A proline on a surface loop was the landmark of this site, ringed in the starting model by side chains from the nanobody's framework and all three of its CDRs. It belonged to the target, an archaeal GCN5-related N-acetyltransferase. Nothing was tested at the bench: structures and binding outcomes alike were computed.

Target sequence: MTLLKAERKDAAEISAMSCRMMHETYDGLLPGGAEETEYYCGRFATREAYEAMFDDHYVFWYIRDGDETVGFCAARVEGTMFQINKM

Starting nanobody (VHH): QVQLVESGGGLVQAGGSLRLSCAASGFAVKDNMMAWYRQAPGKQRELVAAIFMRGNLGYADFVKGRFTISRGNAKNTVYLQMNSLSVEDTAVYYCATFIPILGPILEAYWGQGTQVTVSS

Folding the sequences together gives this model.
């Protein structure tokens, strides 16, 4: 697997990927199911939310397995790290 | 630090009532989804009632109007009023929430639970 640096203009794609992952992960866990998951997506995983993270010194990478993007990860300049994997 | 502490469980006769409380700290109950779950011995944990992020309420079908979820925002507490209890309601009752922590990741927080025992 390799990492491909993402840019601020990629925030919409990162948002779409995040919402797909959130549905896969949380539709069976949240009370209210997919409808509740979609509400969280529209609040916390929007294009604007990711643009704000780019503006707050986060660096994003796509996680690549051959030609397929399987997820993304991010780190803040201060060393905060998180990773989201596509299923 | 997020913490949930349930109280108000105990032994009650069938047909009786109990009021459970879930004291929350580290976040505001008014701004978050809150739910009650229960788990009886040998069974899977199941949803009882929820206050969703939009503020509307949901109840499991087995509740049949007997339970009411509510919140006291000034006390940062969520309640479950349980009426017309039967032996099938015997379980450990848990308060839970799902909080955004980083990017799209939601963290589930659970209390330690409070035992409800309904005697016939």
């Amino acid at each position: 697997m390799t990492l491909l640096k993402a840019e601020r203009k990629d925030a919409a794609e990162i948002s779409a990927m995040s919402c797909r992952m959130m549905h896969e992960t949380y539709d069976g866990l949240l009370p209210g199911g997919a409808e509740e998951t979609e509400y969280y997506c529209g609040r916390f995983a929007t294009r604007e939310a990711y643009e704000a993270m780019f503006d707050d010194h986060y660096v994003f990478w796509y996680i690549r397995d051959g030609d397929e993007t399987v997820g993304f990860c991010a780190a803040r300049v201060e060393g905060t790290m998180f990773q989201i994997n596509k299923m | 630090q997020v913490q949930l502490v349930e109280s108000g469980g105990g032994l009650v006769q069938a047909g009786g009532s109990l009021r459970l409380s879930c004291a929350a700290s580290g976040f505001a109950v008014k701004d978050n989804m809150m739910a009650w779950y229960r788990q009886a011995p040998g069974k899977q944990r199941e949803l009882v009632a929820a206050i969703f992020m939009r503020g509307n309420l949901g109840y499991a079908d087995f509740v049949k109007g007997r339970f009411t979820i509510s919140r006291g925002n000034a006390k940062n507490t969520v309640y479950l009023q349980m009426n017309s209890l039967s032996v099938e309601d015997t379980a450990v009752y848990y308060c839970a929430t799902f909080i955004p922590i980083l990017g799209p990741i939601l963290e589930a927080y659970w209390g330690q639970g409070t035992q409800v025992t309904v005697s016939s």

Numbering ran sequentially along each chain, not by an antibody scheme. The proline, target P31, was surrounded by binder M33, L47, A50, F52 and F98. CDR2 lay against the target helix bearing E35, E36, Y39 and Y40, while CDR3 reached across target M22, Y26 and F44 toward the strand residues F82 and I84.

The first variant, R54N, replaced a CDR2 arginine that formed a salt bridge with target E35 and rested against Y39. Given this mutation, the binder was predicted to bind far worse than the start. No reliable pose emerged. Loss of the charge pair was one possible cause, but a poor fit of asparagine itself could equally have been responsible.

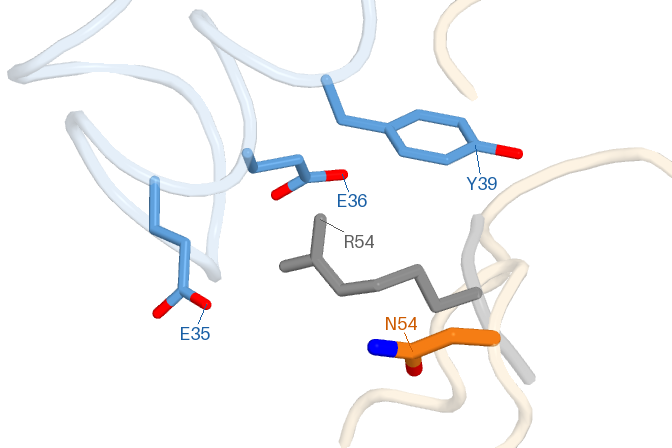
Binder R54N beside target E35, E36 and Y39, with the old side chain in gray, the new one in orange and the target's residues in blue. These views use one predicted model apiece and draw its polar contacts as dashes; some don't hold up in repeat predictions, and the text doesn't count them.

A50F put an aromatic ring in place of a CDR2 alanine that touched target P31. The change sharply decreased predicted affinity relative to the start, and the binder could not be placed with confidence. The space beside the proline probably had room for a methyl group but not for a ring.

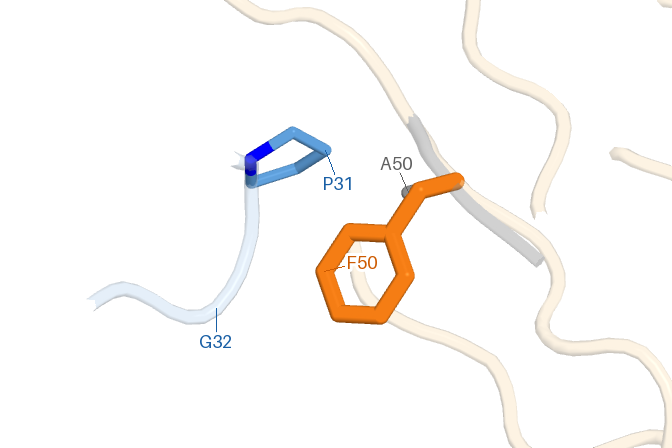
Binder A50F, laid onto the earlier design's pose, with target P31 and G32.

F98L altered a CDR3 phenylalanine that lay against target L30 and P31 and made a backbone hydrogen bond to Y40. Once it was made, the modelled interaction was severely undermined, and the start remained the current lead. The variant had no dependable pose. Leucine was still hydrophobic, which suggested that this position also needed reach or a flat surface.

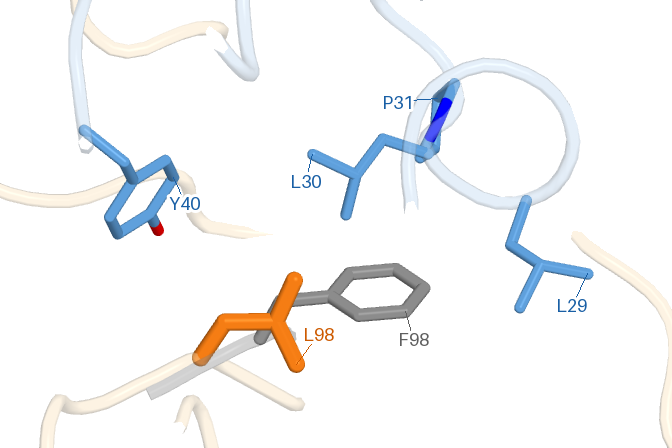
Binder F98L with target L29, L30, P31 and Y40.

F52L made the same substitution in CDR2, where the phenylalanine contacted target P31, G32 and E36. The computed verdict was stabilizing for binding, and this variant became the current lead. Leucine kept those partners. Elsewhere, binder M33 gained target L30 and binder L102 gained target M53 and Y58, while binder M53 lost its packing against E36. The smaller side chain may have let the binder settle more comfortably around the target loop.

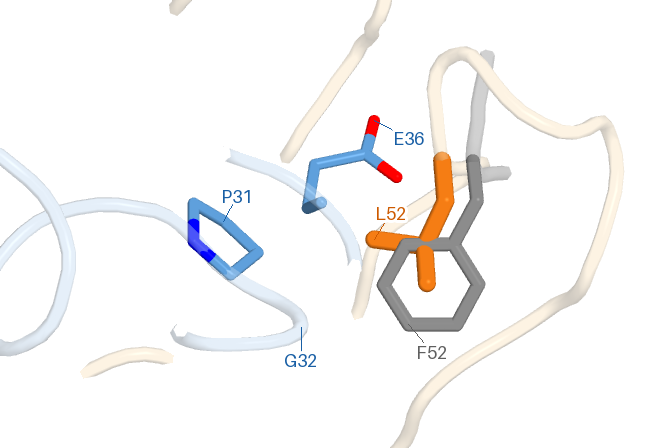
Binder F52L with target P31, G32 and E36.

On the F52L background, A50D introduced a carboxylate where the alanine met target P31. The prediction classed it as strongly affinity-lowering. Aspartate still touched P31, and binder D31 gained a backbone hydrogen bond to target R43, but the losses included a salt bridge from binder R54 to E36 and the contact of binder M33 with L30. Burying a charge against a nonpolar proline ring was probably costly. Together with A50F, this pointed to a small, nonpolar residue here.

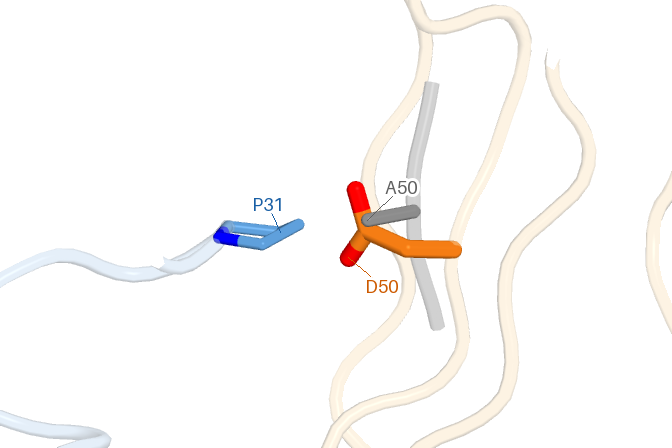
Binder A50D with target P31.

M33L/G103P changed a CDR1 methionine that contacted target L30, P31 and E36, along with a CDR3 glycine that only grazed F44 and Y50. Predicted affinity went up substantially, and both mutations joined F52L in the current lead. Binder L33 met P31, E36 and Y40, while P103 nestled against target F44, A45, Y50 and M53 and made a backbone hydrogen bond to Y50. Proline plausibly filled a hydrophobic hollow and stiffened the loop, although neither mutation was tried alone, so the credit could not be divided.

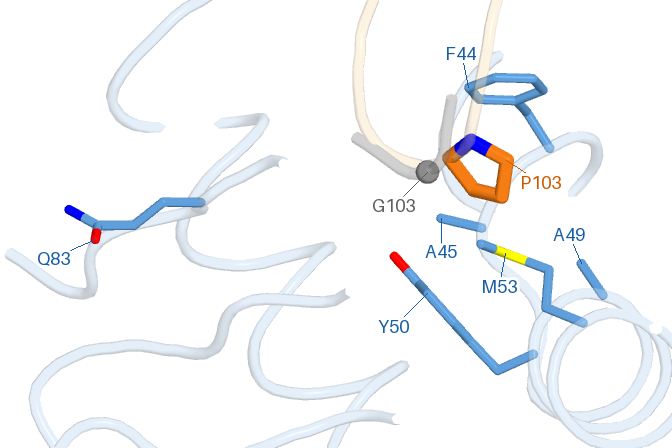
Binder G103P with target F44, A45, A49, Y50, M53 and Q83.

A35V/L106N also paired CDR1 with CDR3. Binder A35 had only brushed target P31, whereas L106 sat among M22, Y26, L30, Y40 and F44, with a backbone hydrogen bond to Y26. With these mutations, the binder was expected to bind far worse than the current lead. No credible pose was found. A polar amide in that hydrophobic pocket was a likely cause, though the bulkier valine could have contributed.

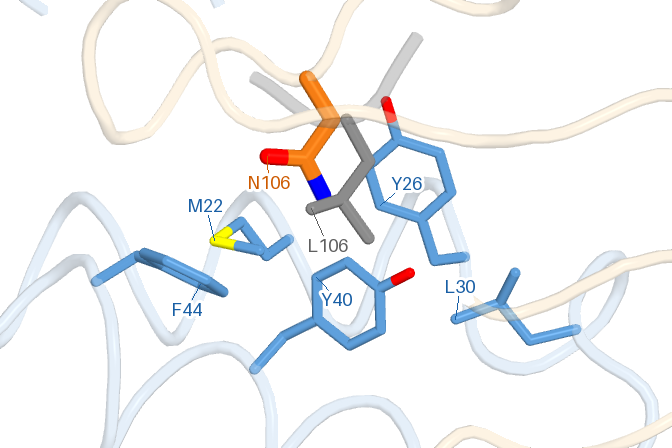
Binder L106N with target M22, Y26, L30, Y40 and F44.

F98N placed a short amide at the position that covered target L30 and P31 and hydrogen-bonded through its backbone to Y40. This change greatly decreased the binder's computed affinity. Asparagine found no consistent partner and the pose shifted, separating binder R54 from target E36, P100 from Y40, and L102 from target M53. As with leucine, the side chain may have been too short to brace the binder against the loop.

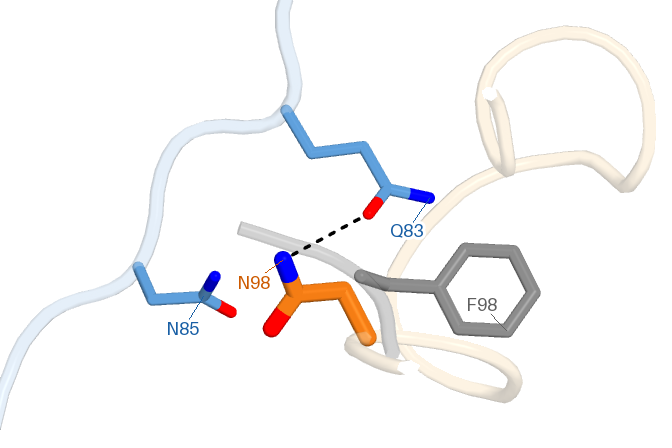
Binder F98N, with the old binder laid onto the new pose, alongside target Q83 and N85.

P104G removed a CDR3 proline that lay against target S18, M22, F72 and I84. Once it was made, the predicted interaction was strengthened, and the mutation was carried forward with M33L/F52L/G103P. Glycine only skimmed the target. Binder P103 gained A49, binder M53 regained F44 and R54 regained packing against E35, while other contacts lapsed, including those of L102 with target M53 and Y58. The contacts did not clearly explain the gain; a flexible glycine may have relieved strain next to P103.

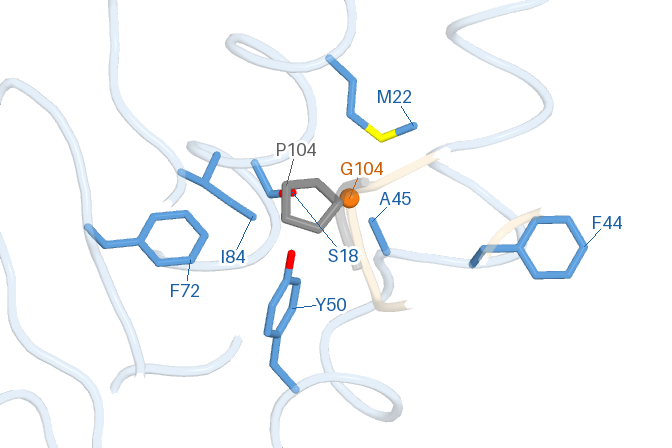
Binder P104G with target S18, M22, F44, A45, Y50, F72 and I84.

L106S changed only the leucine held among target M22, Y26, L30 and Y40. The computed verdict was heavily destabilizing for binding compared with the new lead. The binder's placement became uncertain. Small, polar serine probably left the pocket unfilled, and this time no second mutation clouded the reading.

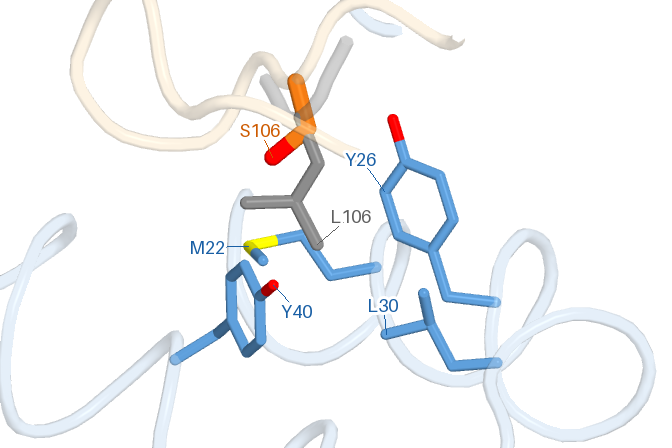
Binder L106S with target M22, Y26, L30 and Y40.

P103L/L106P exchanged two CDR3 residues: the proline against target A49, Y50 and M53, and the leucine against M22, Y26, L30 and Y40. The variant was rated as strongly affinity-lowering in the prediction. The backbone hydrogen bonds to Y50 and Y26 survived, and L103 reached target M53, F72, F82 and I84. However, P106 no longer touched L30, and binder L33 and L52 lost Y40 and G32, respectively. Moving the proline may have reshaped the loop and underfilled the pocket, but either mutation could have been responsible.

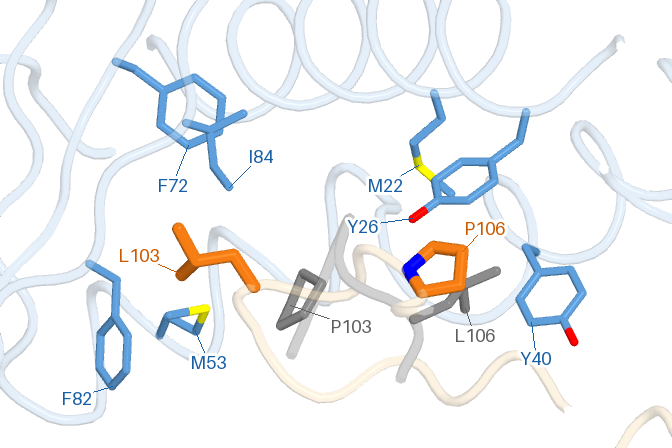
Binder P103L/L106P with target M22, Y26, Y40, M53, F72, F82 and I84.

P100W put tryptophan in place of a CDR3 proline seated on target Y40 and F44. Given this mutation, the binder was predicted to bind much worse than the current lead. Tryptophan contacted M22 and F44 but not Y40, while binder L33 also lost Y40 and L106 lost M22. The large indole seemed to crowd its neighbors, and the proline's restraint on the backbone may also have been missed.

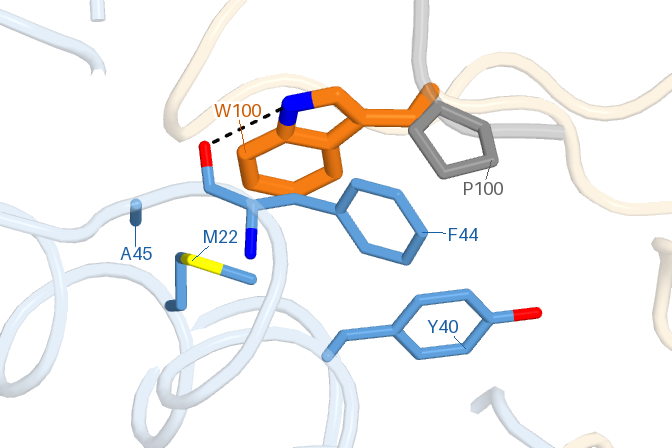
Binder P100W with target M22, Y40, F44 and A45.

F98R brought a charged side chain to the phenylalanine's place beside target L30, P31 and Y40. The change left predicted affinity about the same, and the current lead was retained. Arginine lay along Y26 and L30, without the P31 contact or the backbone hydrogen bond to Y40. Its long chain and flat guanidinium group may have supplied the reach that leucine and asparagine lacked.

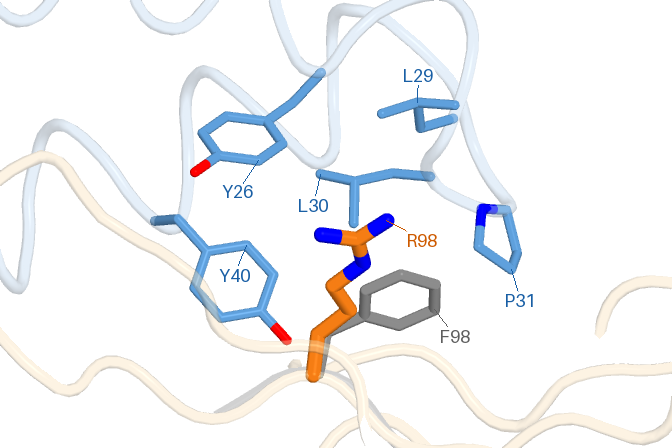
Binder F98R with target Y26, L29, L30, P31 and Y40.

L106E substituted glutamate for the leucine enclosed by target M22, Y26, L30 and Y40. With it in place, the modelled interaction was badly undermined, and no trustworthy pose remained. A carboxylate would have had to shed water without a compensating positive charge among those residues, which agreed with the serine result in suggesting a need for nonpolar bulk.

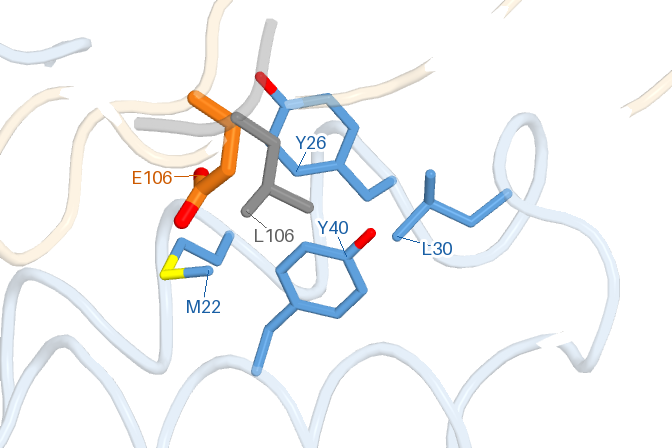
Binder L106E with target M22, Y26, L30 and Y40.

F98Y/I105G added a hydroxyl to the ring against target L30 and P31, and removed a CDR3 side chain that touched I84. The predicted verdict was destabilizing for binding. Tyrosine kept L30 and the backbone hydrogen bond to Y40 but lost P31, while glycine gave up I84 and made only a glancing contact with Y26. Either loss, or the looseness of adjacent glycines in CDR3, could have accounted for the decline.

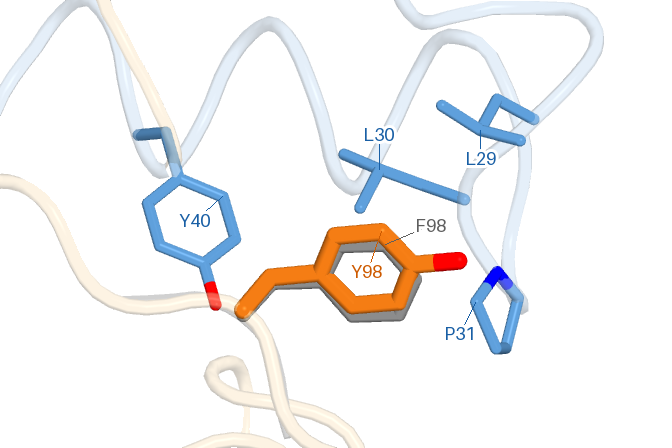
Binder F98Y with target L29, L30, P31 and Y40.

R54G removed the CDR2 side chain that, in the current lead, leaned on target Y39 and formed salt bridges with E35 and E36. The prediction classed it as roughly affinity-preserving, and the lead stayed unchanged. Glycine scarcely reached Y39, and binder M53 regained packing against E36. The salt bridges thus appeared dispensable here. The earlier R54N result may have reflected asparagine itself or the different background; the contacts did not settle which.

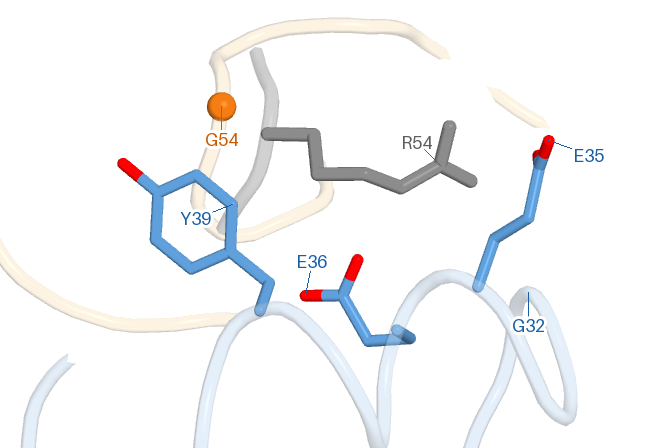
Binder R54G with target G32, E35, E36 and Y39.

The best design overall was M33L/F52L/G103P/P104G. It was predicted to bind far better than the start, and its interface was modelled with confidence.

Final sequence: QVQLVESGGGLVQAGGSLRLSCAASGFAVKDNLMAWYRQAPGKQRELVAAILMRGNLGYADFVKGRFTISRGNAKNTVYLQMNSLSVEDTAVYYCATFIPILPGILEAYWGQGTQVTVSS

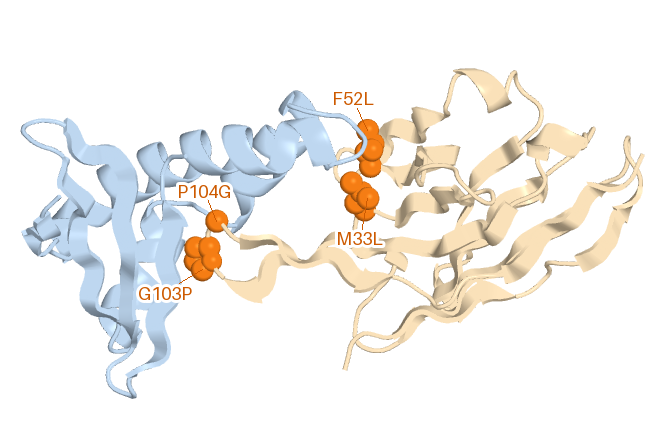
The whole final complex, with the target in pale blue, the binder in pale orange and the side chains that differ from the start as orange spheres.

For this target, the predictions favored closely fitted, mostly nonpolar packing. Around target P31, they preferred a small alanine at binder position 50 and leucine over phenylalanine at 52. Position 98 appeared to need a long side chain with a flat end against target L30, with phenylalanine and arginine serving about equally. The pocket formed by target M22, Y26, L30 and Y40 favored leucine at 106, and the aromatic surface of Y40 and F44 favored a compact proline at 100. Leucine at 33 and proline at 103 were supported as a pair, with a flexible glycine at 104 beside that proline.

The predictions argued against bulk or negative charge at binder position 50, shorter side chains at 98, tryptophan at 100, and polar or acidic residues at 106. Position 54, facing target E35 and E36, accepted arginine or glycine, although asparagine fared poorly in the starting background. In the best design, predicted binding seemed to depend more on the fit of the hydrophobic contacts than on those salt bridges.